Scientist: The target is an aminotransferase class III-fold pyridoxal phosphate-dependent enzyme from a Candidatus Poseidoniales archaeon, possibly just one domain of it. The binder is a 114-residue nanobody.

Target sequence: MTTNPRALETAVAVLGQITPELRTNIRERGNELVEKLTALAEKMPEIILKVQGTGLLCSAELDPETHQVVGFGQVEELCRTMGLGIIHGGKNALRFTPHFGITSEEIDLIIEIVERALIFHANDNS

Starting nanobody: QVQLVESGGGLVQVGGSLRLSCVVSGSISSISILGWYRQAPGKRREMVADISYKGSAFYAGSVKGRFTISRDNAKKTSYLQMNNVKPEDTGVYYCRLFGLPSYWGQGTQVTVSS

Predicted complex (target, then binder):
């Protein structure tokens, strides 16, 4: 058999933890995150080139001429040292994968961390 | 656990100077952005200054030119030098380690008297 029954039972239990309330949070907080990241991009159009997202899976593409995501001392590392787990992807993008129960307050903190990381990366490398 | 401890608050005359310190301790491998915030009675906590690991500073307009934030990375300490203080600088000053979550100190009272 190619499928372990205990693995299937574990998968069903994990999927059962996504309640209607959590699904609502994913949709609403995902929209909020994209909206607030887009607003940040409008404040920094020379740095954040594109924001897109579906649910809580969100990305912000940075201009590689001014801000590299990957590398020693670059934006991903700075965010990570502040506790913001970001994966890199695409063509120089920050990819956000927050937990499903994220709050509006945590979203505001994410935006604040990203804003400071981008400002100080520019100032520290100018 | 990460702890921030402010010191140096107290009574200072208008036009005077005061230096605040914040020591960061606990299990943390790096300290990135440090900040100073303040809260006057009946008002919201507001940013005063932030400083990057490399020493770049960002100030609130109300304190620019009068306050200087600095840091000593070896001592895991940030400093806020307050010069030419005004009555509106009265409040509780908190240091902050930026993060998700952010960490805050307990606060130190600064009172500017005439």
């Amino acid at each position: 058999m190619t499928t372990n029954p205990r693995a299937l039972e574990t998968a069903v239990a994990v999927l059962g933890q996504i309640t209607p309330e959590l699904r609502t949070n994913i949709r609403e907080r995902g929209n909020e995150l994209v909206e607030k990241l887009t607003a940040l991009a409008e404040k920094m159009p020379e740095i954040i080139l594109k924001v897109q997202g579906t649910g809580l899976l969100c990305s912000a593409e940075l201009d590689p001429e001014t801000h590299q995501v990957v590398g020693f001392g670059q934006v991903e590392e700075l965010c990570r040292t502040m506790g913001l787990g970001i994966i890199h992807g695409g063509k120089n993008a920050l990819r956000f994968t927050p937990h499903f129960g994220i709050t509006s307050e945590e979203i505001d903190l994410i935006i604040e961390i990203v804003e400071r990381a981008l400002i100080f990366h520019a100032n520290d490398n100018s | 656990q990460v702890q921030l401890v402010e010191s140096g608050g107290g009574l200072v005359q208008v036009g005077g100077s005061l230096r605040l310190s914040c020591v960061v301790s606990g299990s943390i491998s790096s300290i990135s952005i440090l900040g100073w915030y303040r809260q006057a009675p009946g008002k919201r906590r507001e940013m005063v200054a932030d400083i990057s690991y490399k020493g770049s500073a960002f100030y609130a307009g109300s304190v620019k030119g009068r306050f200087t934030i600095s840091r000593d990375n070896a001592k895991k300490t940030s400093y806020l030098q307050m010069n030419n203080v005004k009555p509106e600088d009265t409040g509780v000053y908190y240091c902050r380690l930026f993060g998700l979550p952010s960490y805050w100190g307990q606060g130190t009272q600064v009172t500017v008297s005439s």

What is the site like?

Colleague: It is mostly helical, with hydrophobic target residues such as M82, L109 and F120 alongside charged E112, R116 and D124. All structures and binding outcomes here are computed, not measured. Numbering runs sequentially along each chain, without an antibody scheme.

Scientist: Call the best design so far the parent sequence. Is the nanobody's L100G variant, in CDR3, an upgrade or a downgrade?

Colleague: A predicted downgrade. Leucine rests against the target's G83, L84 and L109 and forms a backbone-to-backbone hydrogen bond with M82. Glycine holds no consistent contact. The pose shifts: binder I31 reaches target E77, but R96 loses its salt bridge to target E112, and F98 leaves target E112 and R116. Leucine probably anchors the loop.

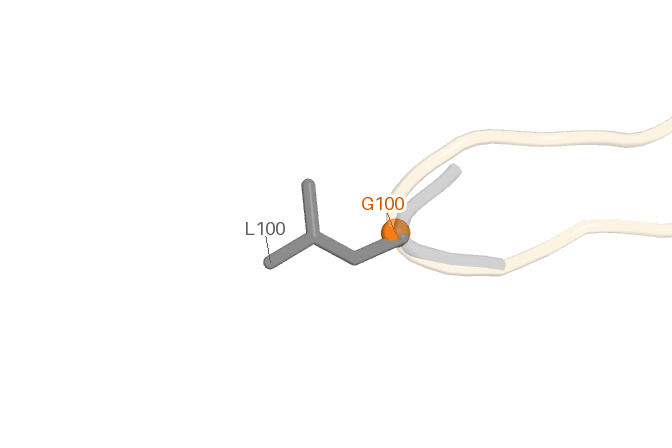
L100G, with the old binder overlaid on the new pose; close-ups show old side chains gray, new ones orange and target residues, where drawn, blue. Throughout, dashed lines are the polar contacts of just the one model drawn; the text goes by what most predictions agree on, which may be fewer bonds.

Scientist: Are S32T in CDR1 and K54P in CDR2 together likely to make the binder stickier?

Colleague: No, predicted binding is about unchanged. Serine only grazes target T81 and M82, whereas threonine settles against T81. Proline touches target D124, as lysine does. Neither mutation is kept.

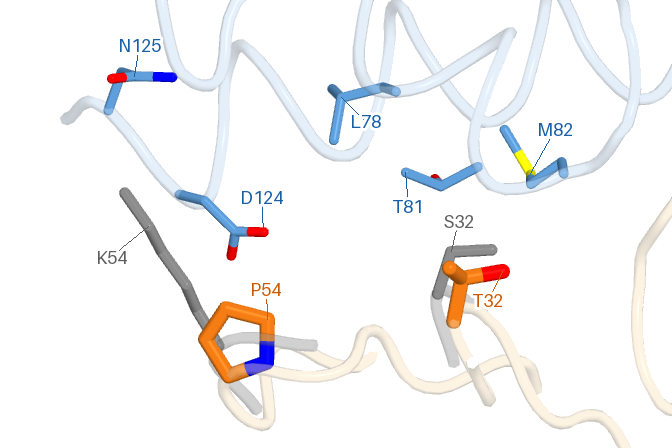
S32T and K54P with target L78, T81, M82, D124 and N125.

Scientist: How does a variant with K54Q and L100H bind compared with the parent sequence?

Colleague: Far more weakly, by prediction. The parent's K54 meets target D124 and its L100 meets G83, L84 and L109, but the variant cannot be placed reliably. Polar histidine may suit that hydrophobic patch poorly, though the two mutations' effects can't be separated.

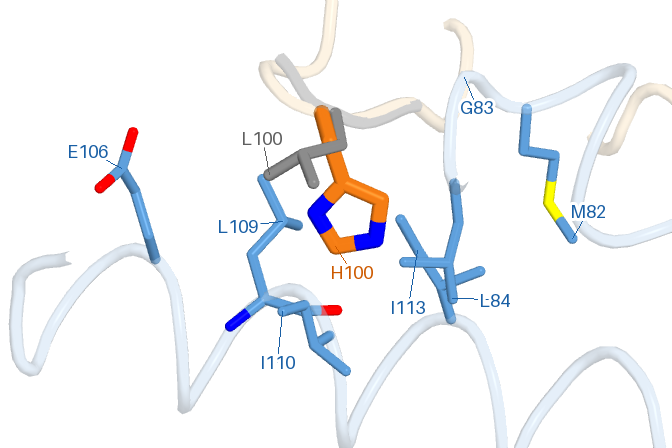
L100H overlaid on the parent's pose, with target M82, L84, L109 and I113.

Scientist: Any binding penalty from G99D, in CDR3?

Colleague: Yes, a large predicted penalty. Glycine lightly brushes target M82, L109 and I113, and with aspartate no dependable pose emerges. Burying a charge among those nonpolar side chains would plausibly be costly.

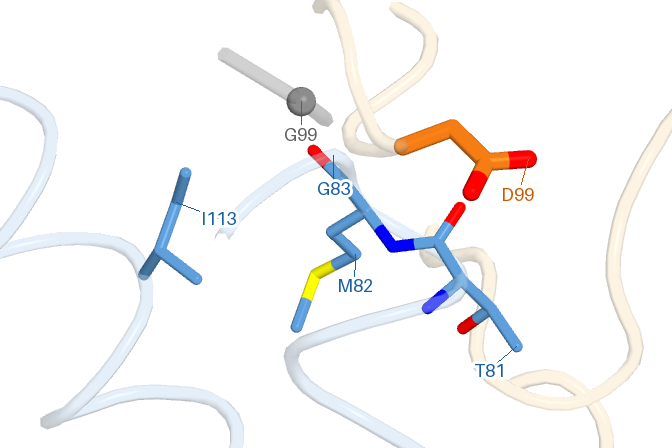
G99D overlaid on the parent's pose, with target T81, M82, G83 and I113.

Scientist: True or false: G99P strengthens binding.

Colleague: False; predicted binding gets much weaker. The placement is again too uncertain to compare contacts. Proline restricts the backbone and removes its amide hydrogen, which may prevent CDR3 from fitting beside target M82.

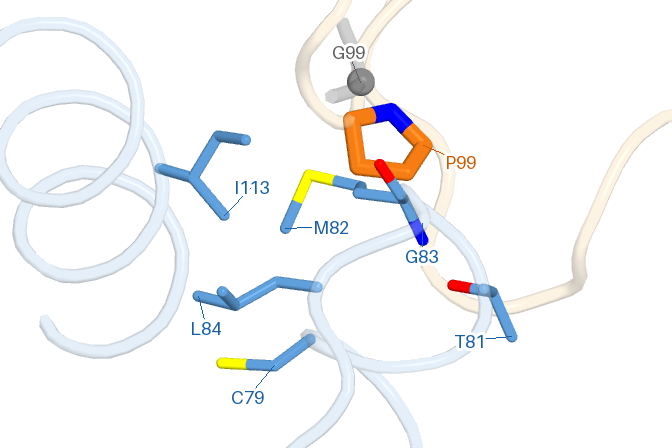
G99P overlaid on the parent's pose, with target T81, M82, G83, L84 and I113.

Scientist: Choose one label for G99S: beneficial, detrimental or neutral.

Colleague: Beneficial in the prediction, so it enters the parent sequence. Serine turns glycine's faint touch on target M82 into real packing. Binder S30 also gains a hydrogen bond to the backbone of target T81, while F98 loses target E112. Given the aspartate and proline results, this spot seems to suit a small, uncharged side chain that leaves the backbone some freedom.

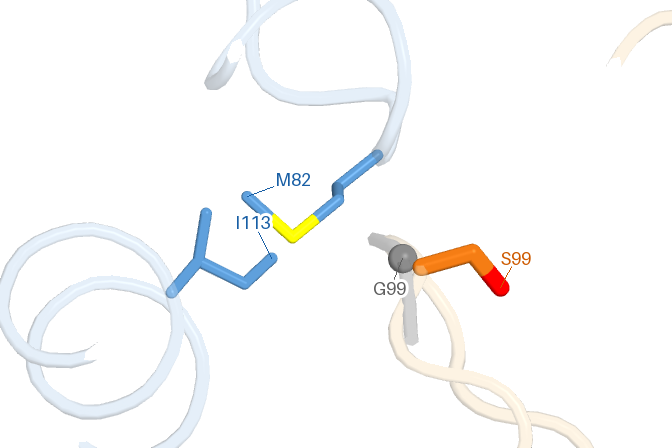
G99S with target M82 and I113.

Scientist: Is I51V, in CDR2, an upgrade or a downgrade?

Colleague: Neither; it is modelled as a sideways move and isn't kept. Both side chains merely skim target F120. Binder S30 loses its hydrogen bond to target T81, suggesting that bond matters little.

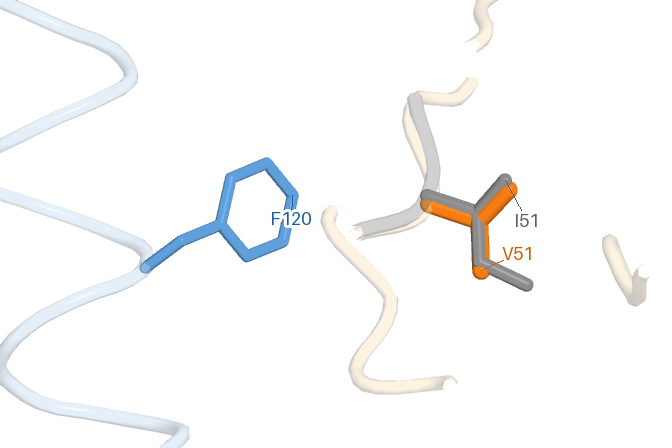
I51V with target F120.

Scientist: Is F98L, in CDR3, likely to make the binder stickier?

Colleague: Yes, it is predicted to be stickier, and it carries forward. In the current parent, phenylalanine packs only against target R116. Leucine reaches M82, E112 and I113 as well, perhaps because a branched chain fits this surface better than a flat ring. Binder I31 also gains target E77, L78 and T81, although S30's hydrogen bond and I33's contact with target R116 disappear.

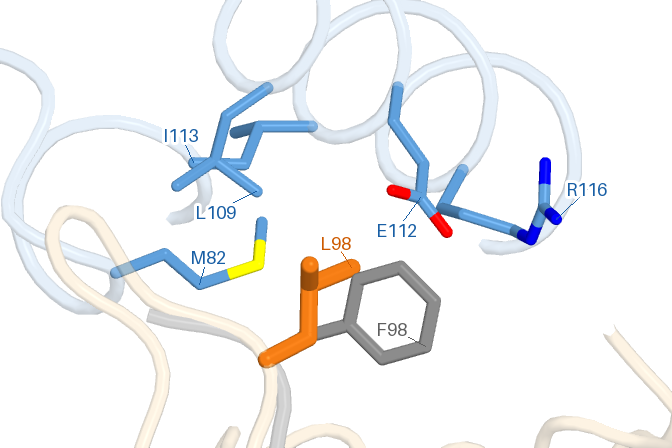
F98L with target M82, L109, E112, I113 and R116.

Scientist: Describe how the S52Y variant, in CDR2, binds compared with the parent sequence.

Colleague: Its computed binding is about the same, so serine stays. Serine touches target F120 and hydrogen-bonds to D124. Tyrosine gives up that bond but lies against L78, F120 and D124, while binder I31 loses target E77 and L78. The gains and losses may cancel.

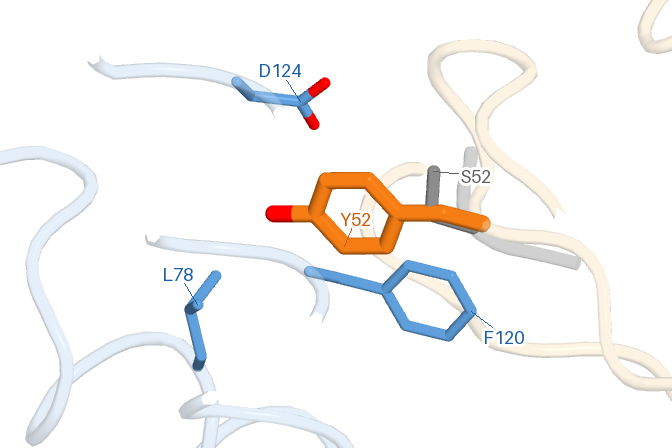
S52Y with target L78, F120 and D124.

Scientist: Any binding penalty from S52T?

Colleague: Yes, a penalty is predicted. Threonine keeps target F120 but loses the hydrogen bond to D124, possibly because its extra methyl turns the hydroxyl away. Binder I31 again loses target E77 and L78. Framework Y37 gains a hydrogen bond to target R116, and binder D50 no longer sits near the like-charged target E112, but these apparently don't compensate.

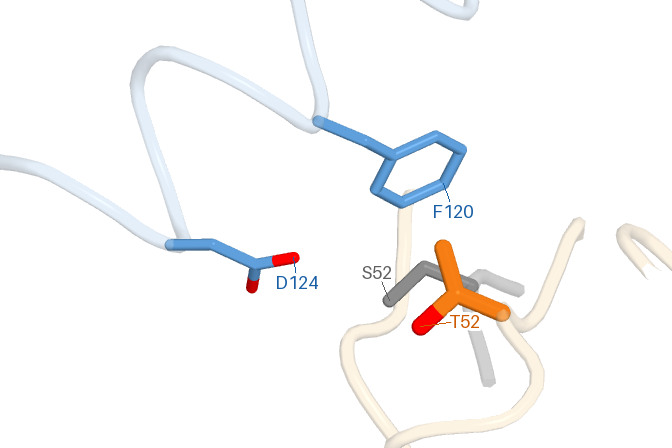
S52T with target F120 and D124.

Scientist: True or false: I31F in CDR1, together with F58L in CDR2, strengthens binding.

Colleague: True, predicted binding improves, and both join the parent sequence. F31 keeps isoleucine's contacts with target E77, L78 and T81 and extends to the loop residues F72 and G73. L58 retains target R116 and F120 but gives up I119, and binder I33 regains target R116. The ring's wider reach is a plausible explanation, but neither mutation appears alone.

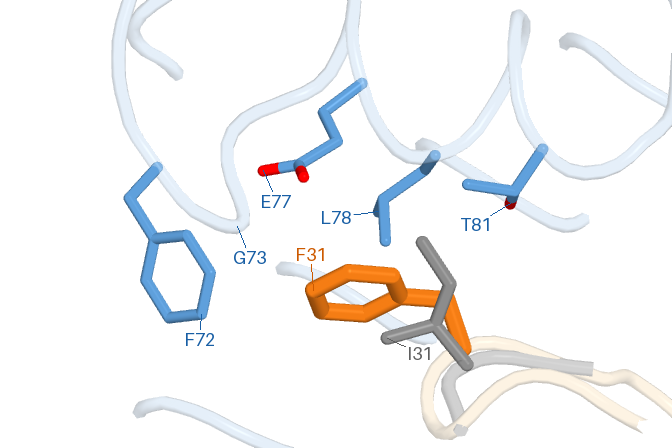
I31F with target F72, G73, E77, L78 and T81.

Scientist: Is I33F, in CDR1, beneficial, detrimental or neutral?

Colleague: Detrimental, as modelled. Isoleucine spans target M82, R116 and F120, while phenylalanine misses R116. Binder S32 gains a hydrogen bond to target T81, but F31 comes away from target F72, G73 and E77. The extra bulk may displace CDR1.

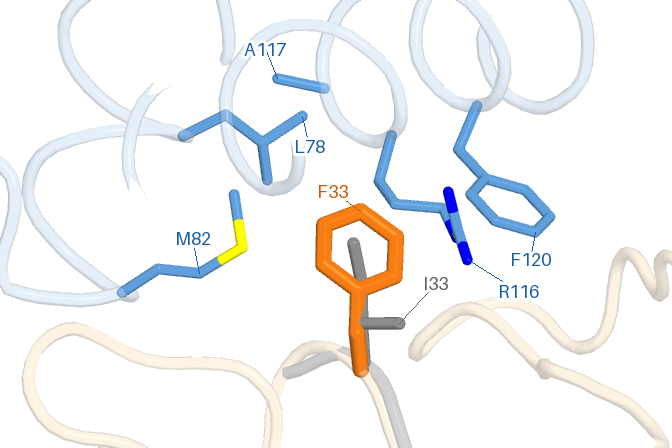
I33F with target L78, M82, R116, A117 and F120.

Scientist: Is the variant with F31W and L100V an upgrade or a downgrade?

Colleague: An expected downgrade. Tryptophan keeps target G73, L78 and T81 but loses F72 and E77. Valine preserves the backbone bond to target M82 and the packing against L84 and L109, trading E106 for G83. Binder R96 is no longer close to the like-charged target R116, which seems not to be enough. Either mutation could be responsible.

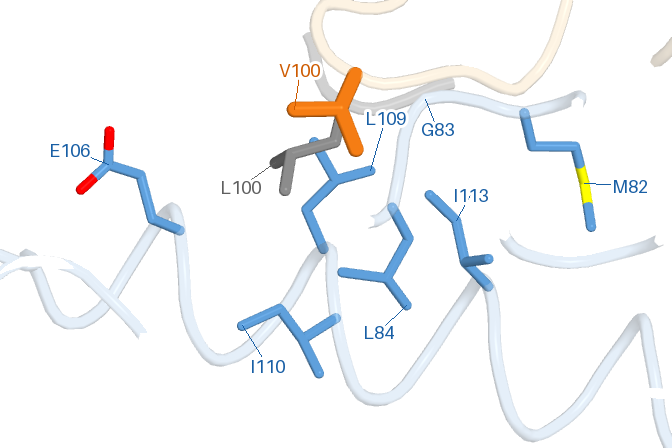
L100V with target M82, G83, L84, E106 and L109.

Scientist: Is L98S likely to make the binder stickier?

Colleague: No, it is predicted to be far less sticky. Leucine fits against target M82, E112, I113 and R116, whereas serine hardly reaches M82. Binder L100 picks up target G83, but the small polar serine probably leaves a central part of the interface unfilled.

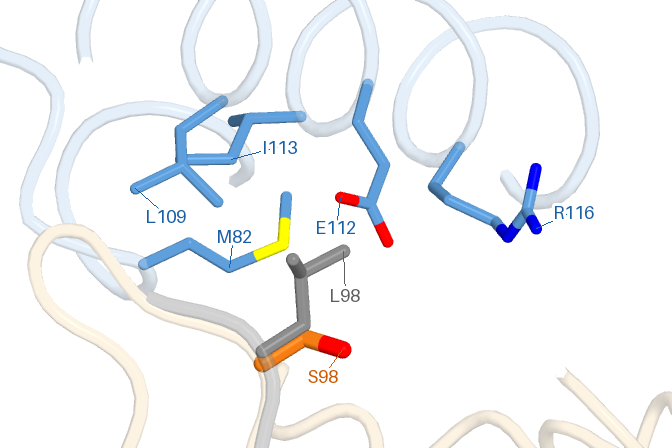
L98S with target M82, L109, E112, I113 and R116.

Scientist: How does the S52F variant bind compared with the parent sequence?

Colleague: More weakly, in the prediction. Like tyrosine, phenylalanine contacts target L78, F120 and D124 without serine's hydrogen bond to D124. Losing that bond may be the cost, even though binder R96 no longer crowds target R116's charge. The contacts don't explain why tyrosine breaks even, and the two variants have different parents.

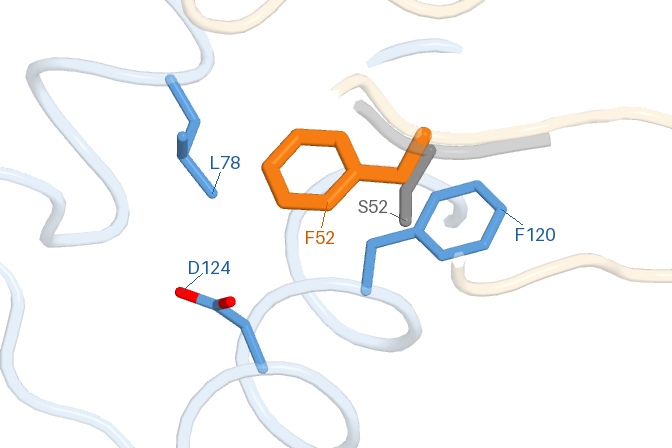
S52F with target L78, F120 and D124.

Scientist: Any binding penalty from I33T?

Colleague: Yes, a computed penalty. Threonine keeps target F120 but loses M82 and R116, and binder F31 again leaves target F72, G73 and E77. With both a larger ring and a smaller polar group falling short, isoleucine's shape seems to help position CDR1.

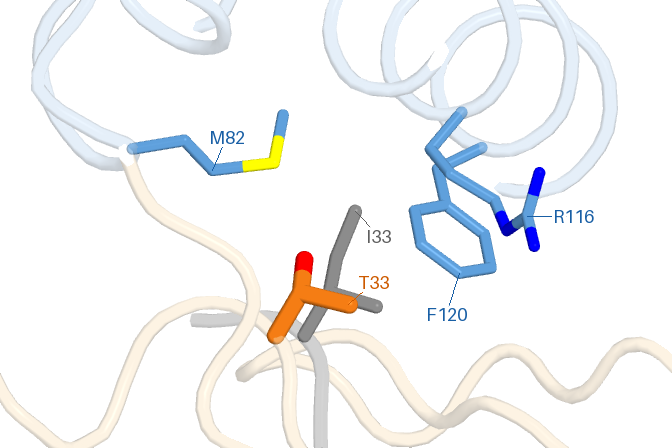
I33T with target M82, R116 and F120.

Scientist: True or false: L100F strengthens binding.

Colleague: False; predicted binding is essentially unchanged, and leucine stays. Phenylalanine keeps the backbone bond to target M82 and the contacts with L84, E106 and L109, adding G83 and I110. Leucine may already cover the useful part of this patch.

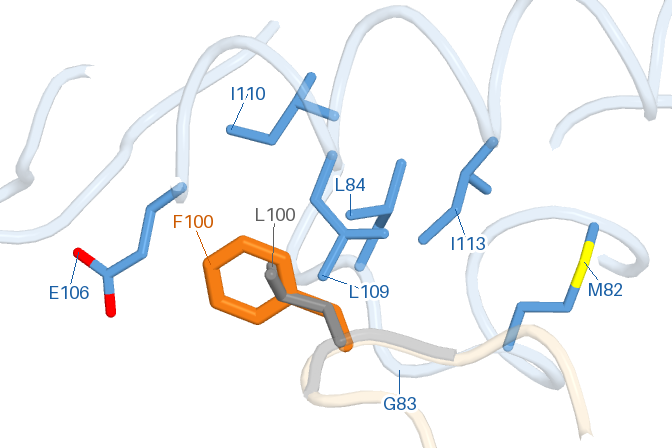
L100F with target M82, G83, L84, E106, L109 and I110.

Scientist: Which design is best overall?

Colleague: The one carrying I31F, F58L, F98L and G99S. It is predicted to bind far better than the starting nanobody, with a confidently modelled interface.

Its sequence: QVQLVESGGGLVQVGGSLRLSCVVSGSISSFSILGWYRQAPGKRREMVADISYKGSALYAGSVKGRFTISRDNAKKTSYLQMNNVKPEDTGVYYCRLLSLPSYWGQGTQVTVSS

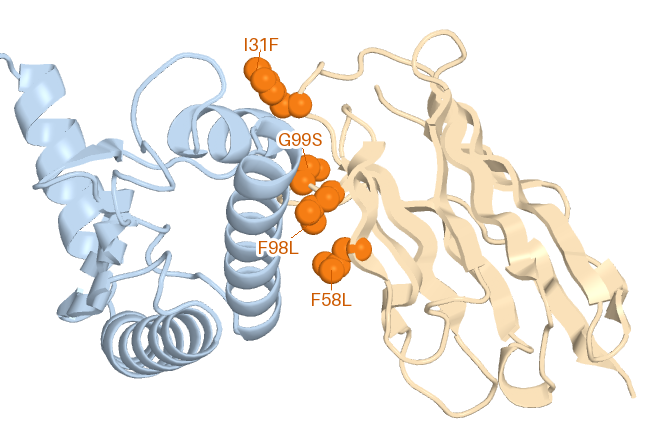
The final complex, with the target pale blue, the binder pale orange and the side chains changed by I31F, F58L, F98L and G99S as orange spheres.

Scientist: So what does this target want from a binder?

Colleague: The predictions favor a CDR3 fitted closely around target M82. That means leucine at 98, reaching target E112, I113 and R116; a small, neutral serine at 99; and leucine or phenylalanine at 100, covering target L84 and L109 while its backbone bonds to M82. In CDR1 they favor isoleucine at 33, bridging target M82, R116 and F120. Phenylalanine at 31 extends toward target F72, though its gain is seen only together with leucine at 58.

Polar contacts complete the modelled interface. Binder S52 and S56 hydrogen-bond to target D124, and Y37 to target E112. Binder D50 and R96 form salt bridges with target R116 and E112, respectively. Of these positions only 52 is varied, and no replacement beats serine.

The predictions argue against aspartate or proline at 99, serine at 98, glycine at 100, and threonine or phenylalanine at either 33 or 52. They also disfavor the pairs K54Q with L100H and F31W with L100V. Overall, they favor hydrophobic side chains that match the surface over ones that simply add bulk.